# A nanobody against ribosomal protein bS20

The target was small ribosomal subunit protein bS20 from Bacteroidota.

Target sequence: MANHKSALKRIRSNEAKRLRNRYQAKTTRTFIKRLRNTEDKAAAQELLKEVTSMLDKLAKKNIIHKNNAANKKSKLTKMVNALG

Starting nanobody, numbered sequentially rather than by an antibody scheme: QVQLVETGGGLVQAGGSLRLSCAASGNISSLKAMGWFRQAPGKQRELVAAIYSFGIIMYADSVKGRFTISRDNTKGSVYLQMNSLKPEDTAVYYCAADDRVTFGFDYDYWGRGTQVTVSS

All structures and effects on binding here were computational calls, not measurements.

## CDR2 and CDR3 along the target's helices

The first mutant combined Tyr52→Gln, Met58→Leu and Gly104→Val, and was predicted to lose much of the starting design's affinity. In CDR2, Tyr52 had hydrogen-bonded to target Tyr23 and packed against Thr27 and Phe31, while Met58 lay across target Lys26, Thr27 and Thr30. The mutant could not be placed reliably, and the starting design remained the incumbent.

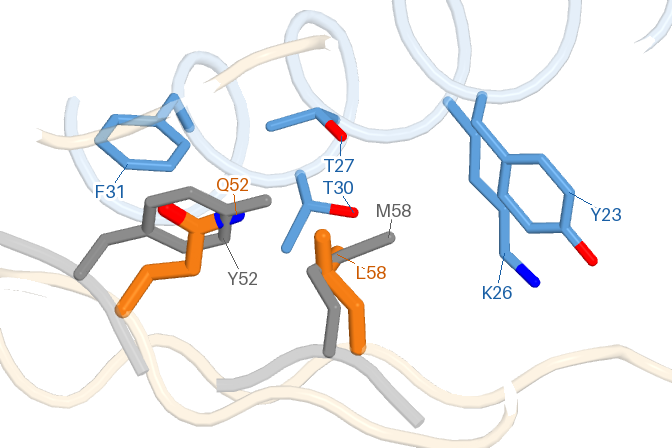
Tyr52→Gln and Met58→Leu near target Tyr23, Lys26, Thr27 and Phe31, with old side chains gray, new ones orange and target residues blue. In every panel, a dashed line is a polar contact in that particular model; the discussion ignores those that don't recur across predictions.

For Phe54→Tyr, Ile56→Thr and Asp108→Arg, the computed effect on binding was strongly negative. Phe54 had rested on target Glu46, Leu47 and Glu50, and Ile56 on target Phe31 and Arg34; Asp108 had no lasting contact. Added polarity may have suited this partly greasy patch poorly, but no dependable complex emerged to check.

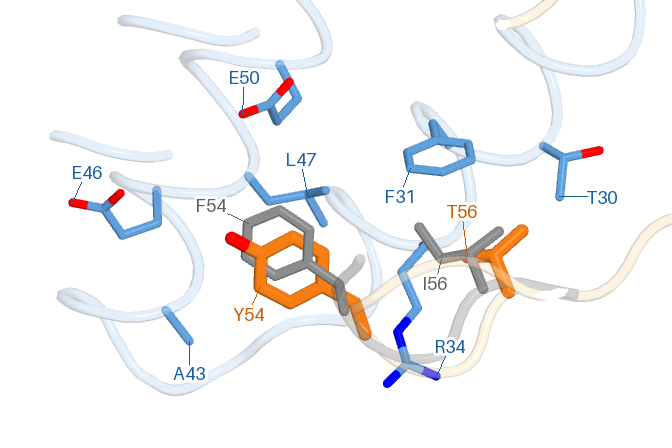
Phe54→Tyr and Ile56→Thr beside target Phe31, Arg34, Leu47 and Glu50.

Tyr52→Pro, Phe103→Pro and Phe105→Leu gave the incumbent a large predicted advantage. In CDR3, Phe103 had spanned target Gln24, Thr27, Met54, Lys57 and Leu58, and Phe105 had leaned on target Tyr23. The pose became uncertain, perhaps because the swaps stripped out aromatic surface while the prolines constrained both loops.

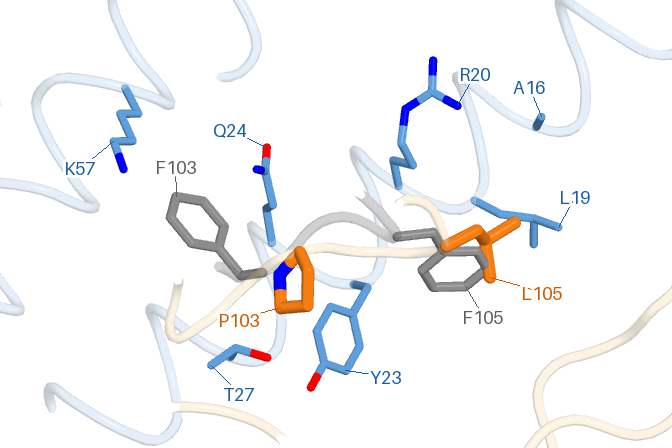
Phe103→Pro and Phe105→Leu near target Tyr23, Gln24, Thr27 and Lys57.

With Phe54→Met, Ile56→Pro and Gly104→Phe, the modelled binder held the target far less firmly. The CDR2 swaps disturbed the residues flanking target Arg34, while the third put a ring where glycine had only grazed target Gln24. Without a credible pose, I could not separate their effects.

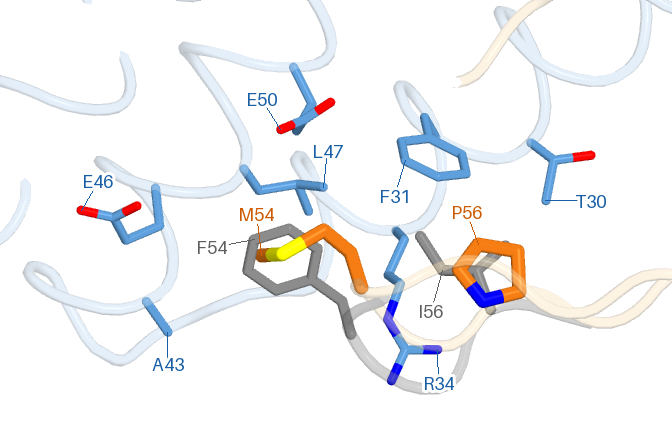
Phe54→Met and Ile56→Pro beside target Phe31, Arg34 and Leu47.

The Thr102→Ser mutant was expected to keep roughly the incumbent's affinity. Neither side chain engaged the target consistently, so the lost methyl probably mattered little. The neighbouring Phe103 gained a backbone hydrogen bond to target Gln24, but the swap was not kept.

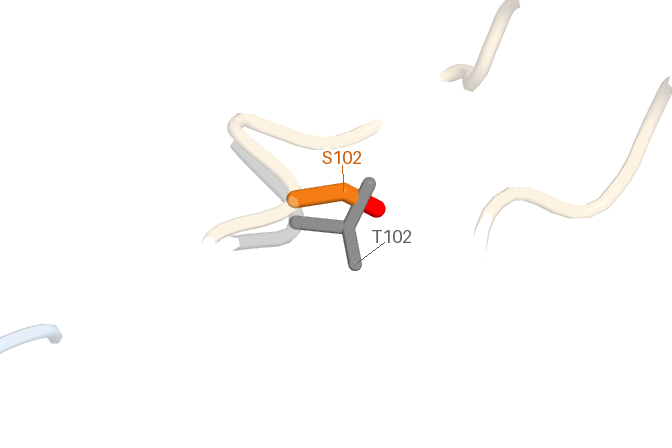
Thr102→Ser, with no target residue close enough to draw.

## Around target Phe31 and Arg34

Phe54→Tyr, Gly55→Met and Ile56→Arg together were computed to be very unfavourable for binding. Gly55 had just brushed target Arg34, and Ile56 had packed against it. An arginine there could repel that target side chain, though the mutant gave no trustworthy pose to support the idea.

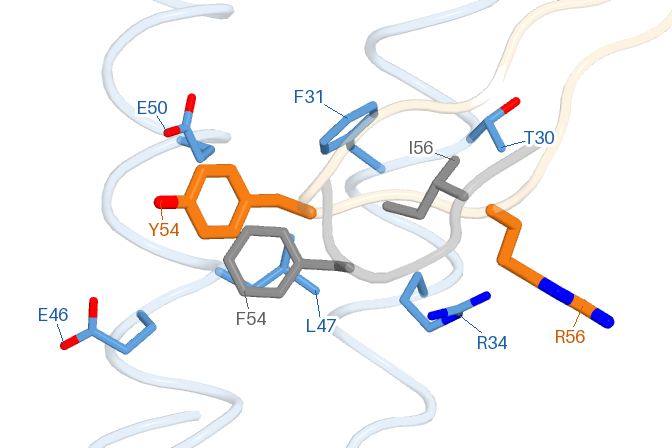
Phe54→Tyr and Ile56→Arg, laid onto the earlier design's pose, near target Phe31, Arg34 and Glu50.

Phe54→Leu alone left the predicted advantage with the incumbent. Leucine still reached target Glu46 and Leu47, but lost the packing on Glu50 and the backbone hydrogen bond to Arg34. The binder's Tyr52 and Phe103 also came off target Thr27, suggesting that the swap loosened the fit well beyond its own site.

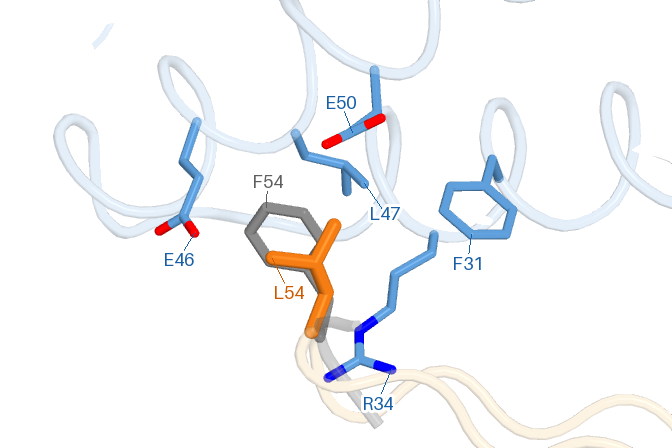
Phe54→Leu among target Arg34, Glu46, Leu47 and Glu50.

With Tyr52→Val, Ile56→Met and Phe105→Leu, the predicted grip was much weaker. The replaced residues had covered target Tyr23, Thr27, Phe31 and Arg34, and no clear binding mode survived. All the replacements were hydrophobic, so greasiness alone seemed insufficient.

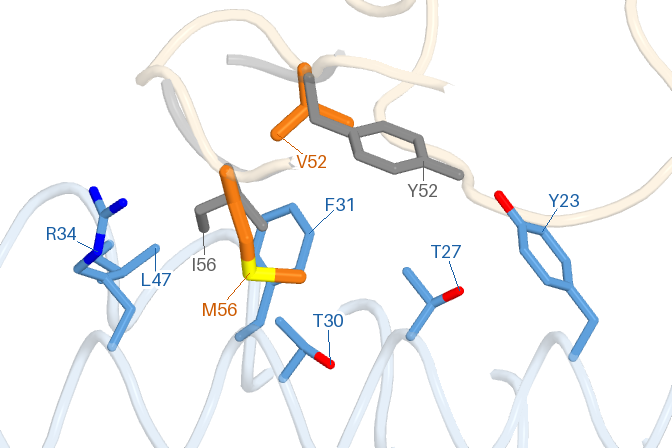
Tyr52→Val and Ile56→Met, laid onto the earlier design's pose, near target Tyr23, Thr27, Phe31 and Arg34.

The mutant carrying Phe54→Val, Phe103→Tyr and Gly104→Leu was predicted to match the incumbent's affinity, or nearly so. Its pose shifted. Val54 kept the backbone bond to target Arg34 and packed on Phe31 and Leu47. Tyr103 left target Met54, Lys57 and Leu58 to lie on Tyr23, Gln24 and Thr27, and Leu104 reached target Arg20 and Tyr23. The new contacts apparently offset those lost, and the incumbent stayed.

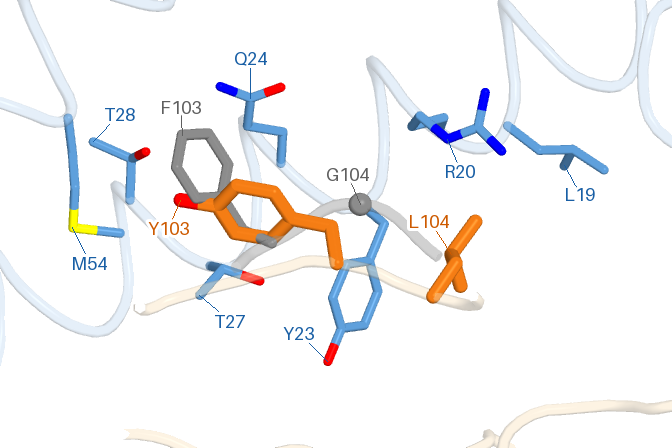
Phe103→Tyr and Gly104→Leu near target Arg20, Tyr23, Gln24 and Thr27.

Tyr52→Ile by itself had a strongly negative computed effect on binding. It removed both the hydrogen bond to target Tyr23 and the ring lying against Thr27 and Phe31. No convincing pose remained, so a change at this position alone could unsettle the modelled complex.

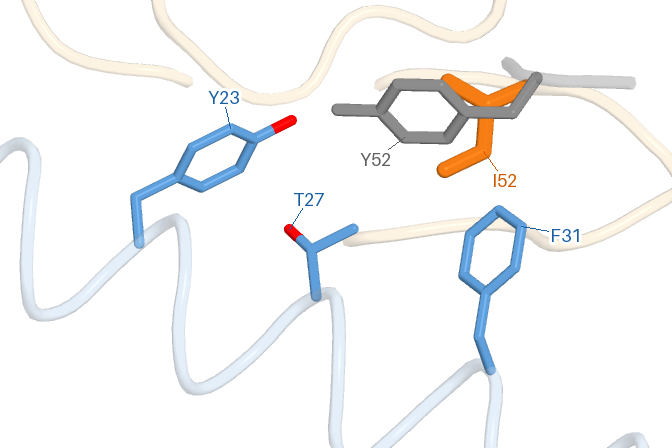
Tyr52→Ile facing target Tyr23, Thr27 and Phe31.

Against Phe54→Glu, Gly104→Asp, Tyr107→Phe and Tyr109→Trp, the incumbent was predicted to bind far better. Neither CDR3 tyrosine had made a steady contact. Glu54 brought a negative charge to the site beside target Glu46 and Glu50, making repulsion plausible, but the mutant's placement was too uncertain to tell.

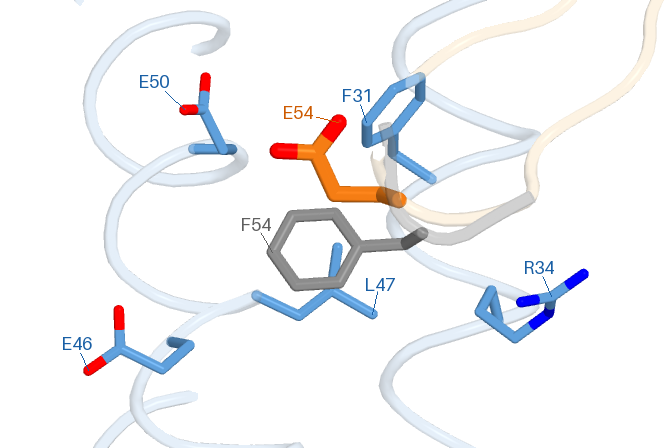
Phe54→Glu, laid onto the earlier design's pose, beside target Glu46, Leu47 and Glu50.

With Ile56→Leu, Tyr59→Glu and Tyr107→Phe, the binder's computed hold weakened greatly. Ile56 had fitted against target Phe31 and Arg34, whereas Tyr59 had scarcely met target Lys26. Again there was no reliable pose, and the old contacts did not identify a culprit.

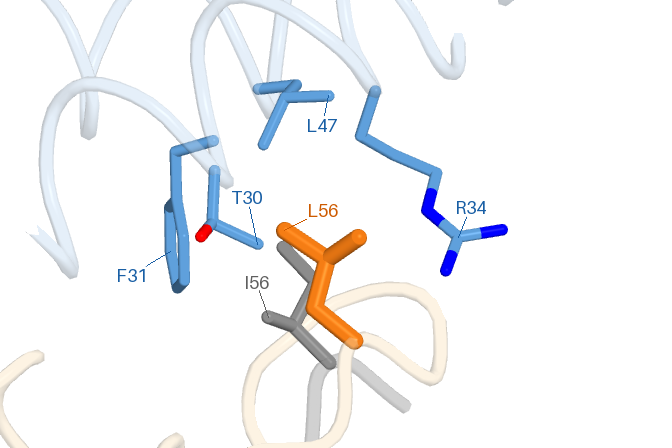
Ile56→Leu near target Thr30, Phe31, Arg34 and Leu47.

The Gly55→Asp mutant was predicted to gain affinity, and became the incumbent. Where glycine had only skimmed target Arg34, Asp55 made a backbone hydrogen bond to it. Aspartate may have steadied the CDR2 turn or complemented the arginine's positive charge, although no salt bridge appeared.

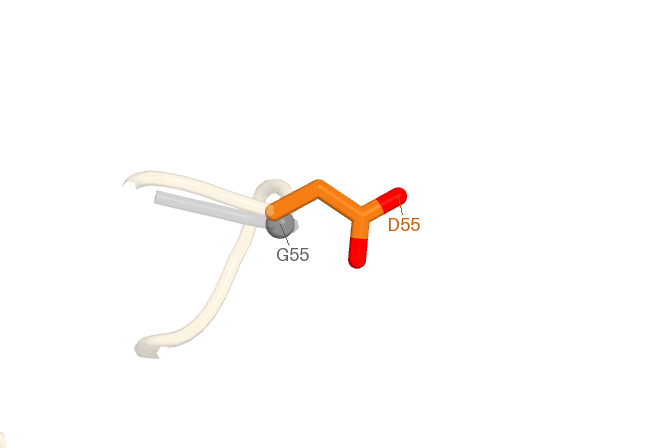
Gly55→Asp, with no target residue near enough to be shown.

## The loops around target Tyr23 and Thr27

On that background, Tyr52→Phe, Ser53→Thr, Thr102→Met and Phe105→Leu were computed to favour binding, and all were carried forward. Phe52 gave up the hydrogen bond to target Tyr23 but stayed on Thr27 and Phe31, suggesting that the ring mattered more than the hydroxyl. Thr53, like serine, hardly touched target Phe31.

Met102 reached target Met54, Lys57 and Leu58, a patch suited to a long, flexible, nonpolar chain, and Leu105 covered target Leu19 as well as Tyr23. Elsewhere, Tyr59 gained a backbone bond to target Lys26 and Val101 gained packing on target Glu50, while Met58 lost contact with target Tyr23. No single swap could be given the credit.

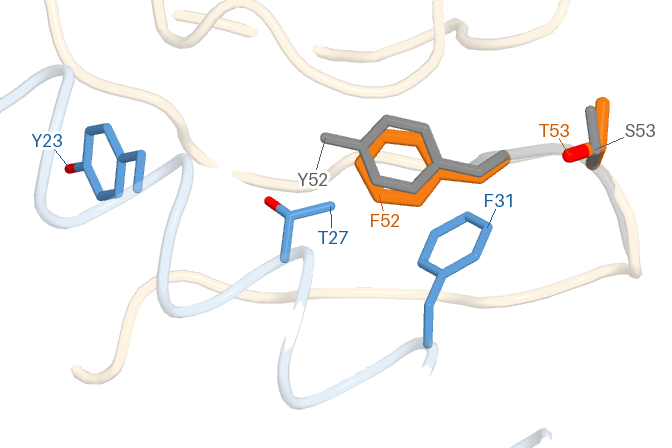
Tyr52→Phe and Ser53→Thr near target Tyr23, Thr27 and Phe31.

Val101→Ile, Phe103→Tyr and Tyr107→Trp put the predicted advantage with the mutant, which took over as incumbent. Ile101 stayed on target Phe31 and Glu50, left Met54, and added a backbone bond to Tyr23. Tyr103 traded packing on target Lys57 for a backbone bond to Gln24. Trp107 reached target Tyr23, which its predecessor had not held, and the binder's Phe52 and Met58 closed on the same ring. Together these gains seemed to outweigh the loss of the salt bridge from CDR1 Lys32 to target Glu50.

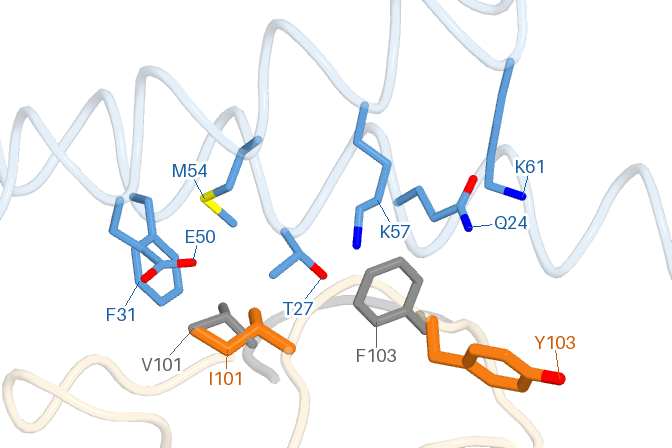
Val101→Ile and Phe103→Tyr near target Gln24, Phe31, Glu50 and Lys57.

With Asp55→Asn, Ile101→Phe and Leu105→Ile, the modelled binder held the target less firmly. Asn55 preserved the backbone bond to target Arg34. Phe101 packed on target Phe31 and Met54 but lost Glu50 and the bond to Tyr23, while Ile105 no longer held target Leu19 or Tyr23. Met102 slipped off target Thr27 and Leu58, and Tyr103 lost its bond to target Gln24. I suspected a displaced CDR3, though the lost charge at 55 could also have contributed.

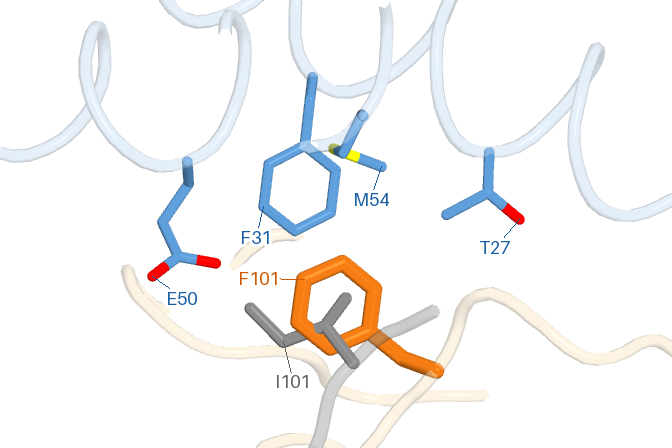
Ile101→Phe among target Thr27, Phe31, Glu50 and Met54.

The Asp55→Glu mutant was expected to retain about the same affinity. Both the negative charge and the backbone bond to target Arg34 remained, so the extra methylene seemed immaterial. Aspartate stayed in the incumbent.

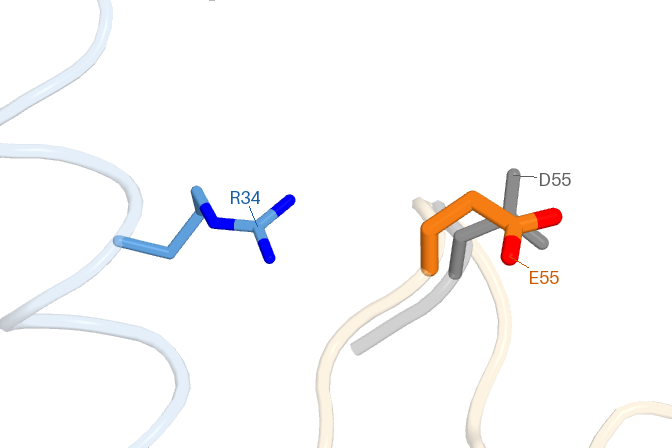
Asp55→Glu beside target Arg34.

For Phe52→Ile, Ile57→Glu and Leu105→Tyr, the computed outcome was a large loss of binding. Ile52 kept target Phe31 but fell short of Tyr23 and Thr27, Tyr105 kept target Tyr23 without Leu19, and position 57 remained marginal at target Thr30. Ile101 lost its bond to target Tyr23, Met102 left target Thr27 and Lys57, and the binder's Lys64 came close to the like-charged target Lys26. The earlier Tyr52→Ile result made the missing ring a likely contributor.

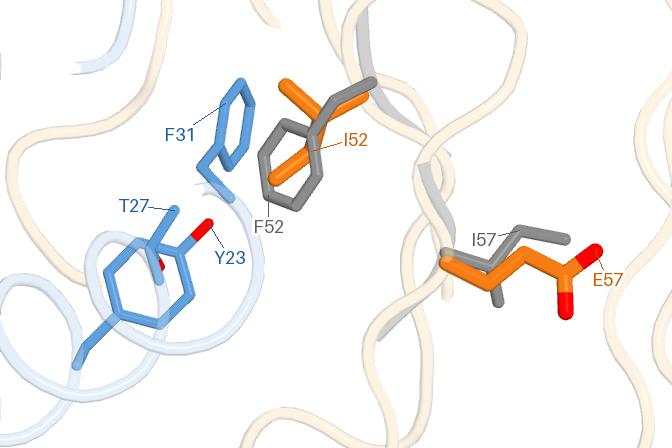
Phe52→Ile and Ile57→Glu, with target Tyr23, Thr27 and Phe31.

Phe52→Met alone left the incumbent far ahead in predicted binding. Methionine still touched target Tyr23, Thr27 and Phe31, so its own contacts did not explain the drop. The losses lay in CDR3, where Ile101 released target Glu50, Tyr103 lost its bond to target Gln24, and Trp107 left target Tyr23. I inferred that a rigid ring at 52 helped seat the neighbouring loop.

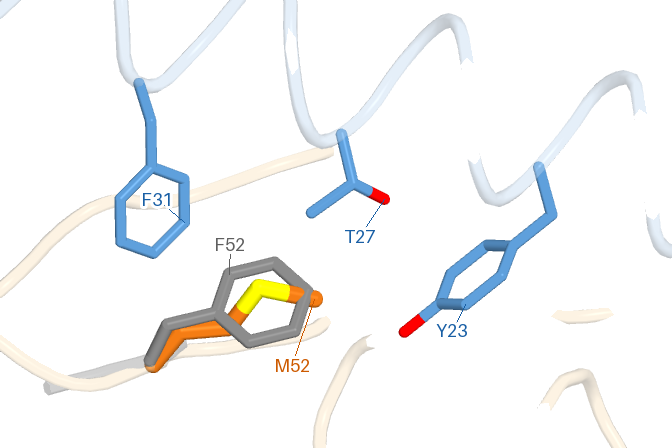
Phe52→Met against target Tyr23, Thr27 and Phe31.

## The whole interface

The best design carried Tyr52→Phe, Ser53→Thr, Gly55→Asp, Val101→Ile, Thr102→Met, Phe103→Tyr, Phe105→Leu and Tyr107→Trp. It was predicted to bind far better than the start, with a confidently modelled interface.

Final sequence: QVQLVETGGGLVQAGGSLRLSCAASGNISSLKAMGWFRQAPGKQRELVAAIFTFDIIMYADSVKGRFTISRDNTKGSVYLQMNSLKPEDTAVYYCAADDRIMYGLDWDYWGRGTQVTVSS

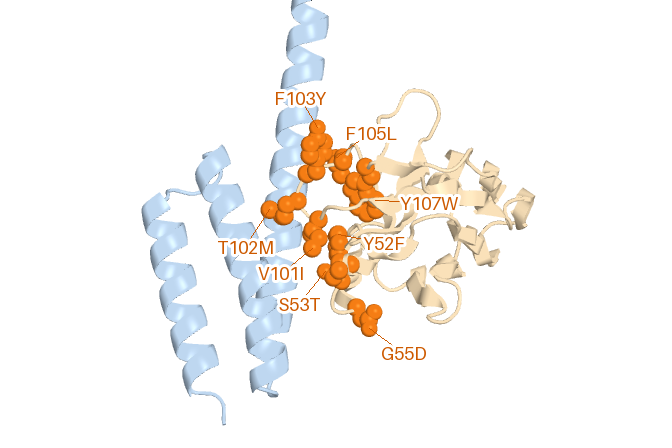
The final complex, with the target pale blue, the binder pale orange and side chains that differ from the start as orange spheres.

The predictions favoured close nonpolar cover of target Tyr23, Thr27 and Phe31, centred on an aromatic ring at binder position 52. The binder's Ile56, Met58 and Ile101 extended that cover, and its Trp107 and framework Leu47 helped enclose Tyr23. Further along, the favoured design used a long hydrophobic chain at 102 for target Met54, Lys57 and Leu58, and leucine at 105 for target Leu19. These CDR3 choices were supported only in combination.

Near target Arg34, the predictions preferred an acidic residue at 55, of either length, and phenylalanine over leucine at 54; valine there was tolerated alongside other swaps in a shifted pose. Backbone hydrogen bonds from binder positions 54, 55, 59 and 101–103 secured the loops, and framework Asp61 formed a salt bridge with target Lys26.

The clearest thing to avoid was a nonaromatic residue at 52. Prolines in the contact loops, an acid at 54 and any replacement of Ile56 also accompanied large predicted losses, though always in mutants with other swaps.